# Designing a minibinder against a DUF4160 domain-containing protein

The target is a DUF4160 domain-containing protein from Hyphomicrobiales.

Target sequence: MPTVLRWRGYRFFWYRYDAIEPAHVHVFKDGAECKIWLHDLSVAFNHGHSSKALRALIEKTKEQQVHLLGVWNDQFGE

Starting binder: SARKELLRELRGVFRELLARLEAGEDVTPEEIFAAYGRAQIAAIERGLQEVMSRHAMKDVKLKKKAEEGEATKEDMIRFLREVIEVFEEQLRE

Backbone model:
């Protein structure tokens, strides 16, 4: 599972099995993990990130949205 | 309702995969994850993505094992049974 971005100790990544799913990113730090859909920035799930952390992760994901979609499409797209 | 119709459809998909494994057919983690991904798409397209949020982290556990080459038939059966049970609980609501 490749790391797409590292920021403030968070790992942004996805699994190689995720190609069928809509574009998204998993974000992991210190045992907490969430999944954010890249097209609308909605949260698929959050397991362990505080509400404050999750808001910051959504903001960072929005900042990086075009880049993350590009990497996703290069890896899984046609 | 549209929600219950989707839930029955999804339950059927995962019940079929489980039945194939229990019959000794060679079902791969790739097939399971493809079915799971299509379930996500179907739920999102119908505005019912909340039904899939109840499965949080279950697919992650199996995906990690599969990437390490360590996913077993028993791991796949456990995952499918857990997914089916969540859909059954939702259908009782």
């Amino acid at each position: 599972m490749p790391t797409v971005l590292r920021w403030r100790g968070y790992r942004f990544f996805w699994y190689r099995y995720d190609a069928i799913e809509p574009a998204h990113v998993h974000v992991f730090k210190d045992g907490a993990e969430c999944k954010i859909w890249l097209h609308d920035l909605s949260v698929a799930f959050n397991h362990g990130h505080s509400s404050k952390a999750l808001r910051a992760l959504i903001e960072k994901t929005k900042e990086q949205q075009v880049h993350l979609l590009g990497v996703w499409n290069d890896q899984f797209g046609e | 309702s549209a929600r219950k119709e989707l839930l029955r459809e999804l339950r059927g998909v995962f019940r079929e995969l489980l039945a194939r494994l229990e019959a000794g057919e060679d079902v791969t983690p790739e097939e399971i994850f493809a079915a799971y991904g299509r379930a996500q798409i179907a739920a999102i397209e119908r505005g019912l993505q909340e039904v899939m949020s109840r499965h949080a982290m279950k697919d992650v556990k199996l995906k990690k094992k599969a990437e390490e080459g360590e996913a077993t038939k028993e791991d796949m059966i456990r995952f499918l049974r857990e997914v089916i049970e969540v859909f059954e609980e939702q259908l009782r609501e």

All structures and outcomes here are computed predictions, untested by experiment.

## The surface around target Tyr17 and Glu21

Round 1 makes the substitution E67D in binder helix 3, and predicted affinity falls sharply. Binder Glu67 hydrogen-bonds to the backbone of target Met1 and Arg16 and lies against both, as well as Tyr15 and Tyr17. Aspartate is one carbon shorter and may not reach as well in this design, but the variant has no reliable pose to confirm that. The starting design remains the baseline.

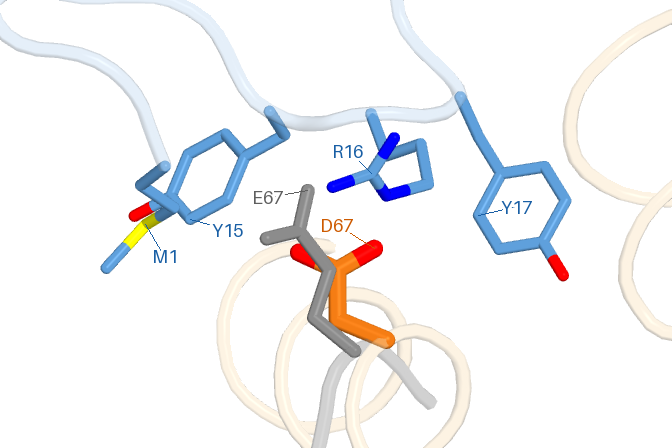
E67D beside target Met1, Tyr15, Arg16 and Tyr17, with the old side chain gray, the new one orange and target residues blue. These views use one predicted model apiece and draw its polar contacts as dashes; only those that persist from model to model count as bonds in the text.

Round 2 tries Q40E in helix 2, and predicted affinity falls steeply. Binder Gln40 rests on target Trp37. Glutamate instead forms a salt bridge with target Lys35 but sits near target Glu21, so repulsion and lost packing probably outweigh the new attraction.

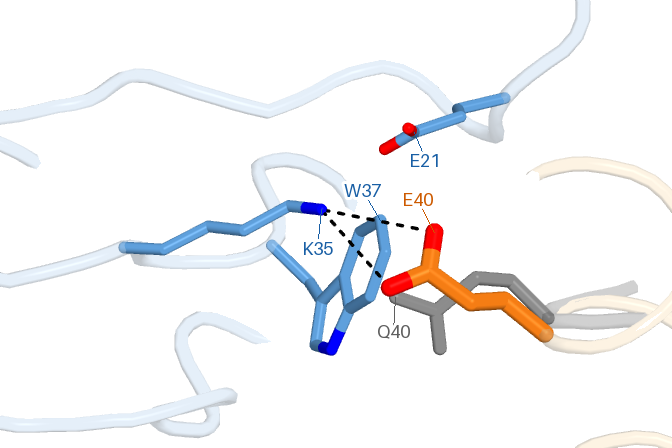
Q40E with target Glu21, Lys35 and Trp37.

With K63M in helix 3, round 3 brings a large fall in predicted affinity. Binder Lys63 lies against target Tyr15 and Tyr17 and forms salt bridges with Asp18 and Glu21, despite the like charge of target Lys35 nearby. Methionine is long but nonpolar. The variant cannot be placed reliably, so we cannot tell whether losing the charge is what matters.

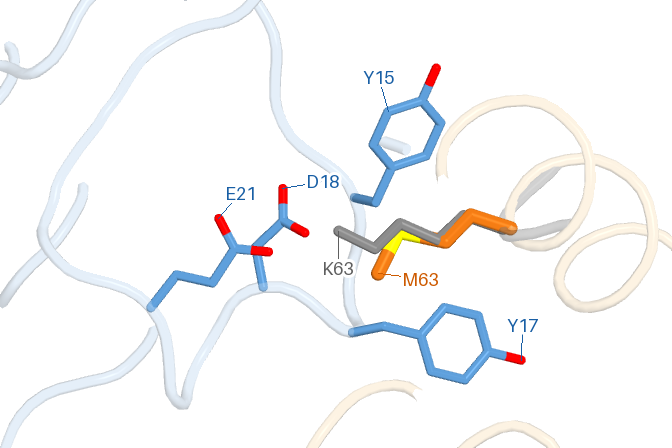
K63M overlaid on the baseline pose, with target Tyr15, Tyr17, Asp18 and Glu21.

Round 4 introduces A66I, one turn further along, and predicted affinity falls far below the baseline. Binder Ala66 touches target Tyr17 and hydrogen-bonds to it through the backbone. A bulky, branched isoleucine might crowd the ring, though no dependable pose emerges.

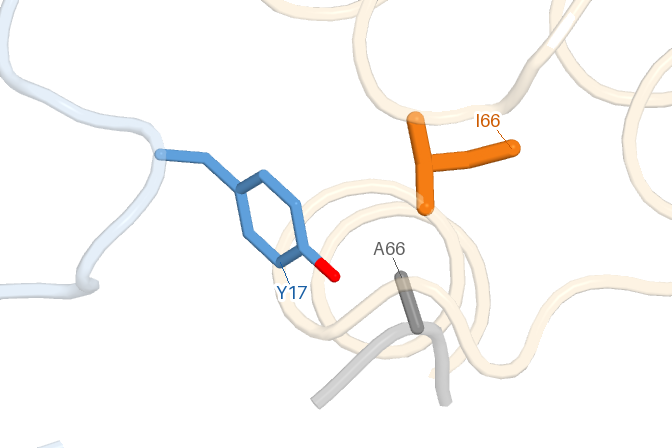
A66I overlaid on the baseline pose, beside target Tyr17.

Round 5 combines R38P in helix 2 with Q49H in helix 3; predicted affinity falls heavily. Binder Arg38 only grazes target Ile20, as binder Gln49 does target Ser42, and the variant's placement is uncertain. Proline lacks a backbone amide hydrogen and could disrupt the helix, but the two effects cannot be separated.

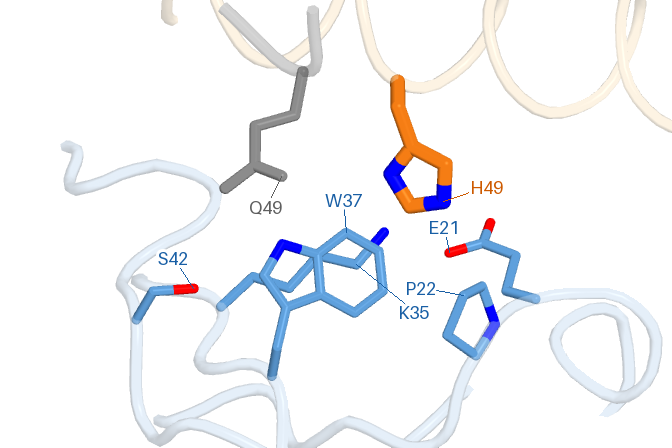
Q49H overlaid on the baseline pose, with target residues including Trp37 and Ser42.

In round 6, E30R in helix 2 makes predicted affinity fall sharply. Binder Glu30 forms a salt bridge with target Arg16 and leans on Tyr17. A positive side chain plausibly suits the neighborhood of Arg16 poorly, although there is no trustworthy pose to inspect.

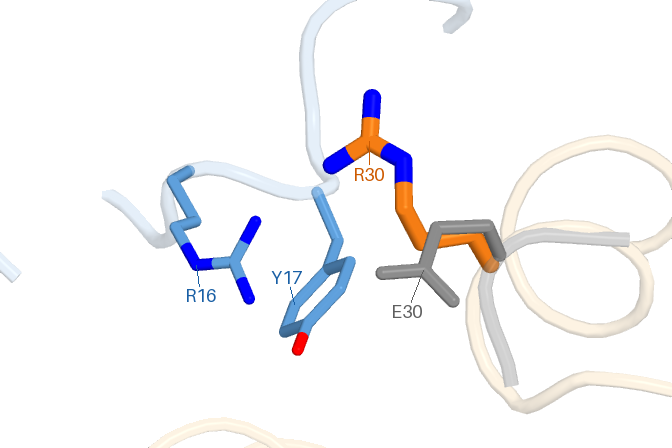
E30R overlaid on the baseline pose, with target Arg16 and Tyr17.

Round 7 tests P29L next door, and predicted affinity rises. Binder Pro29 has no consistent target contact, whereas leucine just reaches target Tyr17. Binder Ala66, meanwhile, loses its hydrogen bond to that tyrosine. These contacts hardly explain the gain; leucine may suit helix 2 better. The P29L design becomes the baseline.

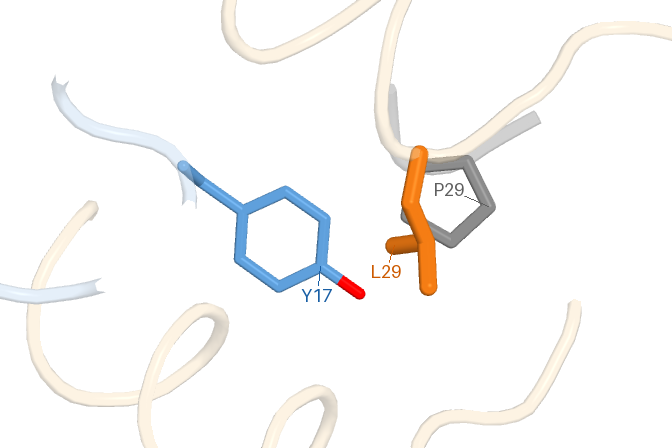
P29L beside target Tyr17.

Round 8 pairs E30T with E67D, and predicted affinity falls. Binder Thr30 only brushes target Tyr17, where glutamate packs against it. Binder Asp67 keeps the hydrogen bond to the target's Arg16 backbone but loses the one to Met1 and the contact with Tyr17. Binder Ile41 also leaves target Ile20, and binder Lys64 leaves target Tyr15 and Glu33. Either substitution could be responsible.

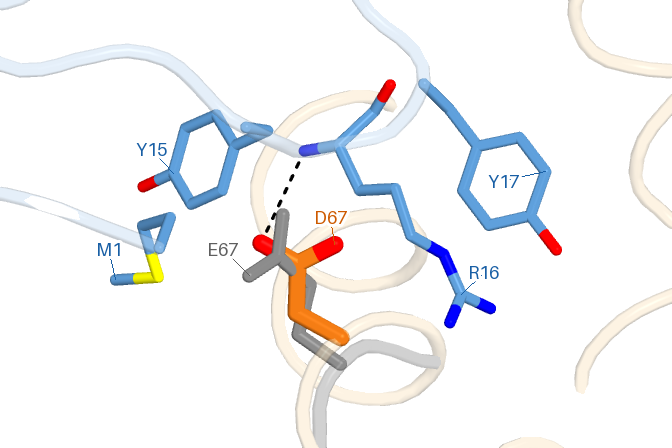
E67D with target Met1, Tyr15, Arg16 and Tyr17.

## Target Trp37 and the two tyrosines

Round 9 places I44Y in helix 2, and predicted affinity falls. Binder Ile44 sits against target Trp37; tyrosine keeps that contact and adds target Pro22. The contacts do not explain the loss, but they show that touching more of the target need not help.

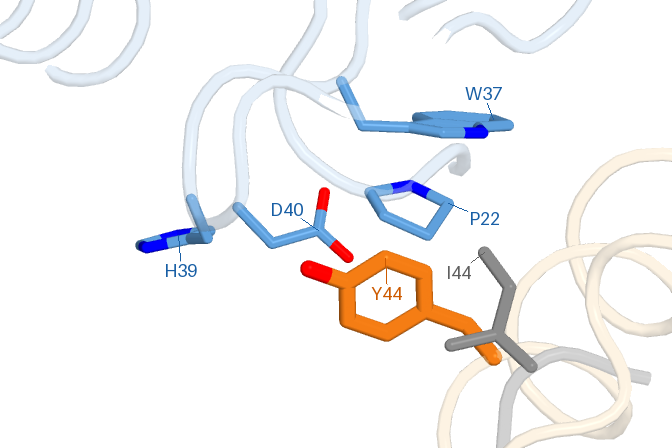
I44Y with target Pro22, Trp37, His39 and Asp40.

K63N, in round 10, leaves predicted affinity essentially unchanged. Asparagine still touches target Tyr15 but gives up Tyr17 and the salt bridges to Asp18 and Glu21, and binder Glu67 also loses target Tyr17. The bridges thus seem dispensable here, perhaps because repulsion from target Lys35 disappears with them. The baseline keeps Lys63.

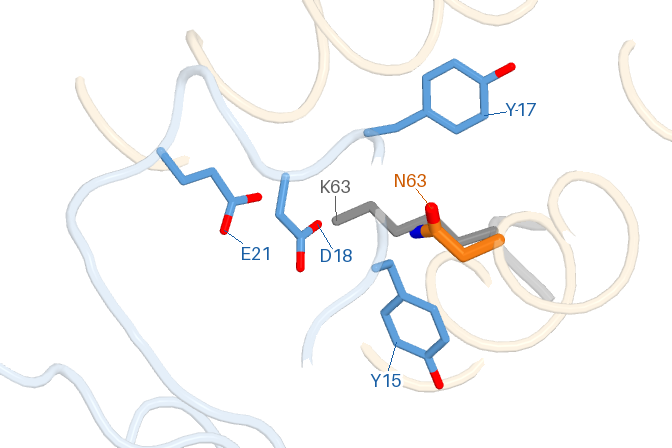
K63N with target Tyr15, Tyr17, Asp18 and Glu21.

Round 11 makes F33Y in helix 2, and predicted affinity falls steeply. Both rings lie against target Tyr17, so the contacts offer no explanation. The added hydroxyl may be costly to accommodate in a snug, nonpolar space.

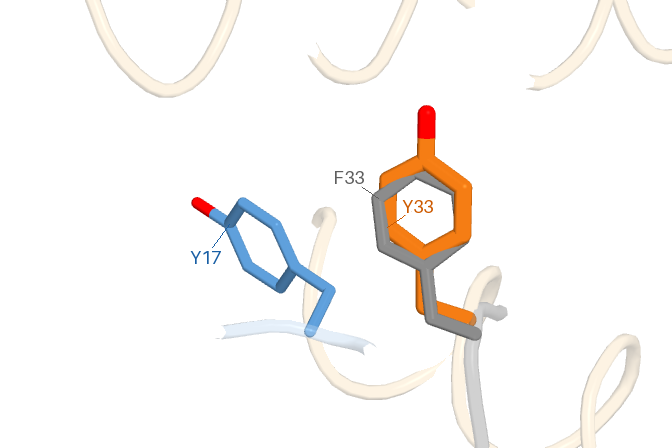
F33Y beside target Tyr17.

Round 12 combines G37A and I44K, both in helix 2, and predicted affinity rises. Binder Ala37 settles against target Ile20 and Glu21, which glycine scarcely reaches. Binder Lys44 preserves packing with target Trp37 and adds a salt bridge to Asp40 and a hydrogen bond to Ser42. A hydrocarbon stem with a charged tip seems well matched to a ring bordered by polar groups.

Elsewhere, binder Gln40 gains hydrogen bonds to target Glu21 and Lys35, and binder Ser53 meets target Phe45, while binder Ile41 and Glu67 lose target Ile20 and Tyr17, respectively. Neither substitution can take sole credit, and both enter the baseline.

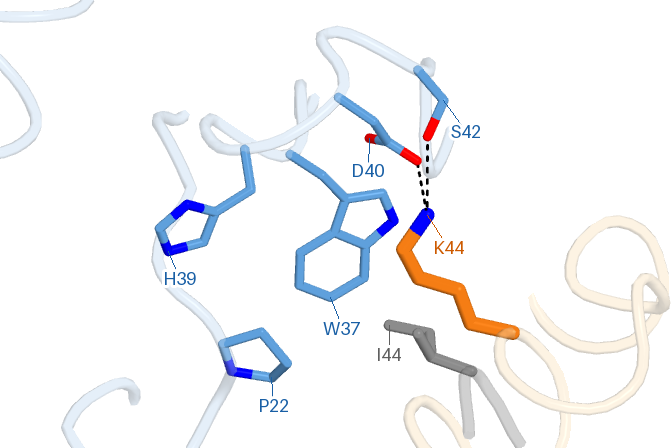
I44K with target Pro22, Trp37, His39, Asp40 and Ser42.

Round 13 repeats E30R on this baseline, and predicted affinity falls sharply. Binder Glu30 rests on target Tyr17, but arginine merely skims target Ile20, and binder Ser53 loses target Phe45. Arginine is now disfavored here in two backgrounds.

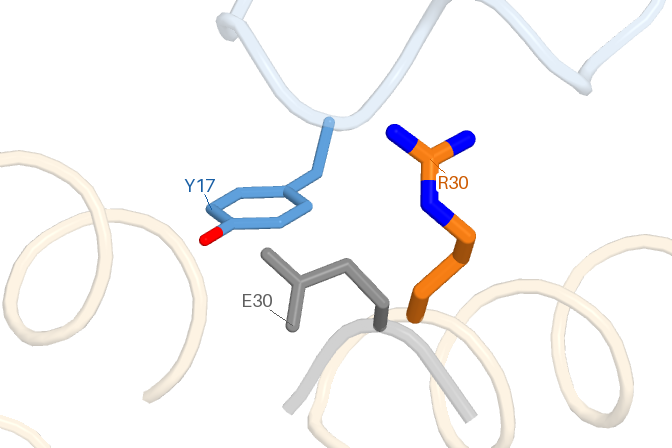
E30R beside target Tyr17.

F33Y and K63V together, in round 14, produce a large fall in predicted affinity. Both original binder residues contact target Tyr17, and the variant has no reliable pose. F33Y is damaging alone in round 11, so this says little about valine.

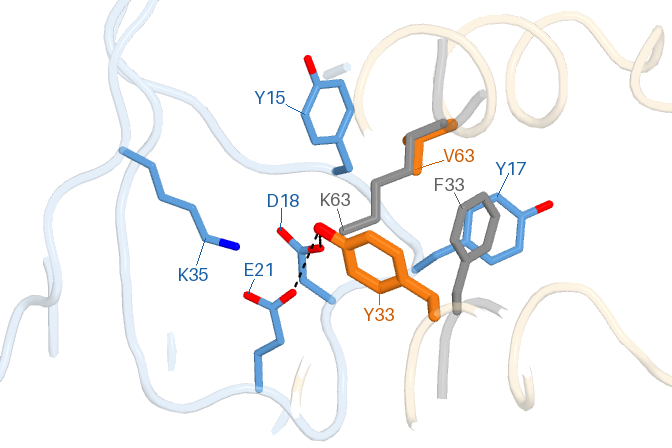
F33Y and K63V overlaid on the baseline pose, with target Tyr15, Tyr17, Asp18, Glu21 and Lys35.

## The target strands carrying Phe45 and Lys35

Round 15 joins A56E and E67I in helix 3, and predicted affinity falls heavily. Binder Ala56 fits against target Phe45, while glutamate finds no lasting contact. Binder Ile67 touches target Met1, Tyr15 and Tyr17, but its side chain cannot hydrogen-bond to the target backbone.

The binder appears to shift: its Leu29 gains target Tyr17, and its Glu30 and Ala34 gain target Ile20. Hydrogen bonds vanish between binder Gln40 and target Glu21 and Lys35, and between binder Gln49 and target Trp37. Either substitution may drive this.

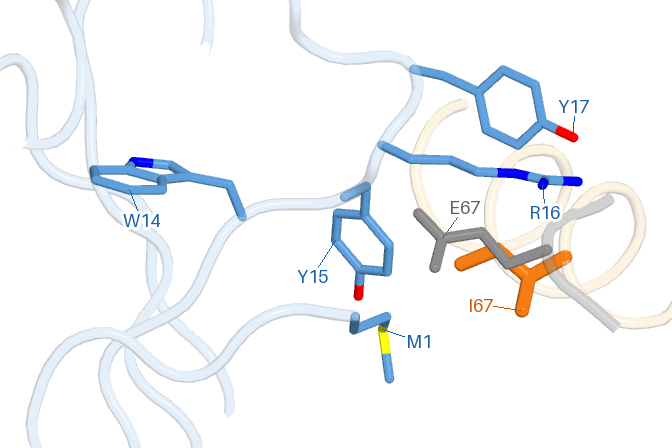
E67I with target Met1, Trp14, Tyr15, Arg16 and Tyr17.

In round 16, S53D in helix 3 makes predicted affinity fall steeply. Binder Ser53 lies against target Phe45, whereas aspartate only grazes Ala44, and binder Val60 loses target Glu33. A carboxylate is costly to strip of water, which may make it a poor neighbor for this ring.

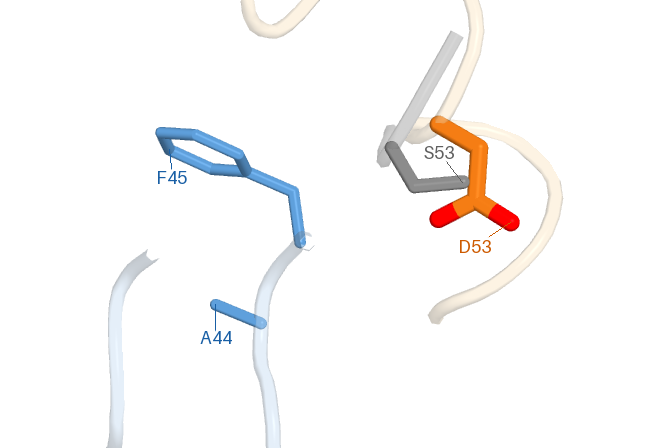
S53D with target Ala44 and Phe45.

Round 17 tries Q40R, and predicted affinity falls far below the baseline. Arginine stays on target Trp37 but loses glutamine's hydrogen bonds to Glu21 and Lys35 and brings positive charge near that lysine. Binder Ser53 and Glu67 also lose packing with target Phe45 and Arg16, respectively. Together with Q40E, this suggests that a site between opposite charges prefers a neutral amide, which can bond to both and repels neither.

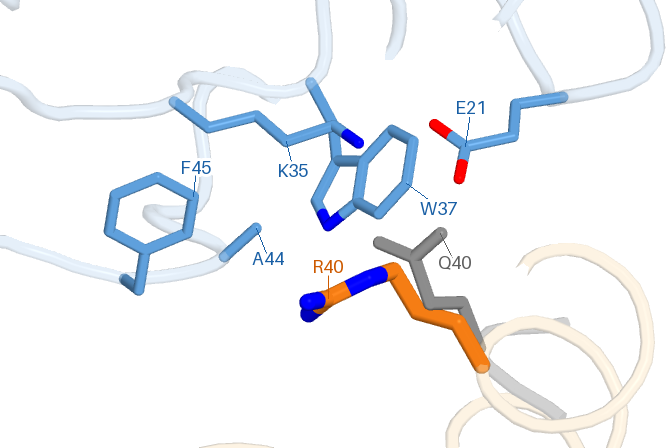
Q40R with target Glu21, Lys35, Trp37, Ala44 and Phe45.

## The target segment from Tyr15 to Ile20

Round 18 applies E67D to the current baseline, and predicted affinity rises. Aspartate keeps the packing with target Tyr15 and Arg16 and the hydrogen bond to the Arg16 backbone, but releases Met1. Binder Leu29 replaces binder Glu30 against target Tyr17. The shorter acid may allow a seating that suits this background, and it enters the baseline. Compare rounds 1 and 8: a substitution's effect depends on the rest of the design.

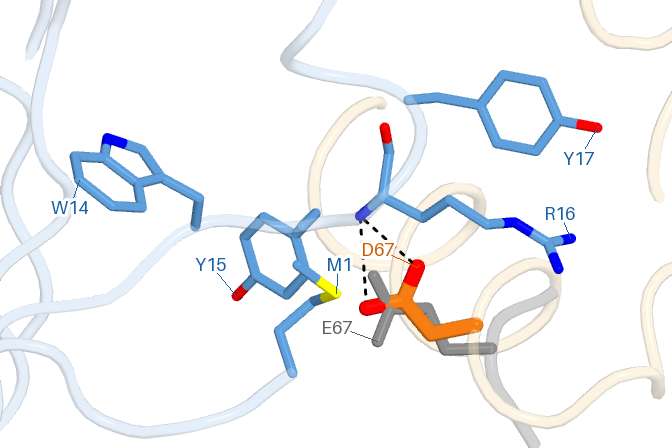
E67D with target Met1, Trp14, Tyr15, Arg16 and Tyr17.

With F33V in round 19, predicted affinity falls. Valine keeps contact with target Tyr17 and adds Ile20; binder Glu30 regains that tyrosine while binder Lys63 loses it. A small, branched side chain probably covers the ring less well than phenylalanine.

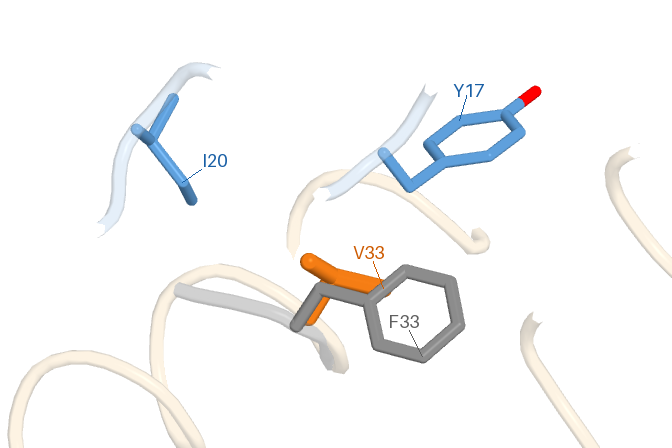
F33V with target Tyr17 and Ile20.

## What the target wants from a binder

The best design carries P29L, G37A, I44K and E67D. Its interface is confidently modelled, and its predicted affinity is far above that of the start.

Final binder: SARKELLRELRGVFRELLARLEAGEDVTLEEIFAAYARAQIAAKERGLQEVMSRHAMKDVKLKKKADEGEATKEDMIRFLREVIEVFEEQLRE

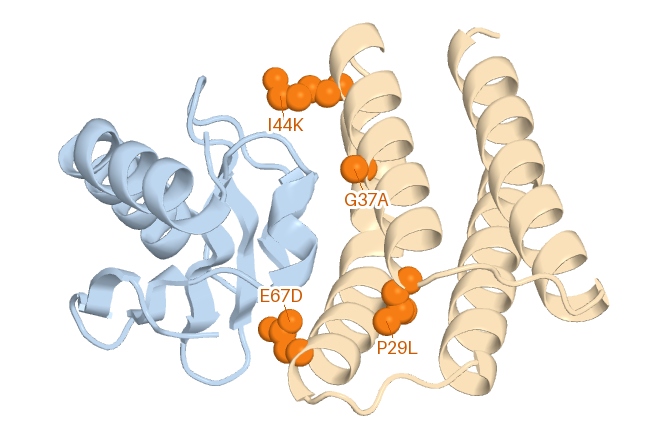
The final complex, with the target pale blue, the binder pale orange and side chains that differ from the start as orange spheres.

The predictions favor nonpolar cover for target Tyr17, supplied by binder Leu29, Phe33 and a small Ala66. Nearby, they favor an acid at binder position 67 that bonds to the target's Arg16 backbone, with aspartate preferred only in the design carrying the other three substitutions. Binder position 63 accepts lysine or asparagine, both polar and both touching target Tyr15.

Around target Trp37, the favored binder has neutral Gln40 between target Glu21 and Lys35, and Gln49 hydrogen-bonded to the tryptophan. Binder Ala37 and Lys44, tested only together, add packing on target Glu21 and a salt bridge to target Asp40. Target Phe45 is covered by the binder's uncharged Ser53, Ala56, Met57 and Val60.

The predictions argue against either charge at binder position 40, acids facing target Phe45, arginine at binder position 30, tyrosine or valine at 33, tyrosine at 44, methionine at 63 and isoleucine at 66.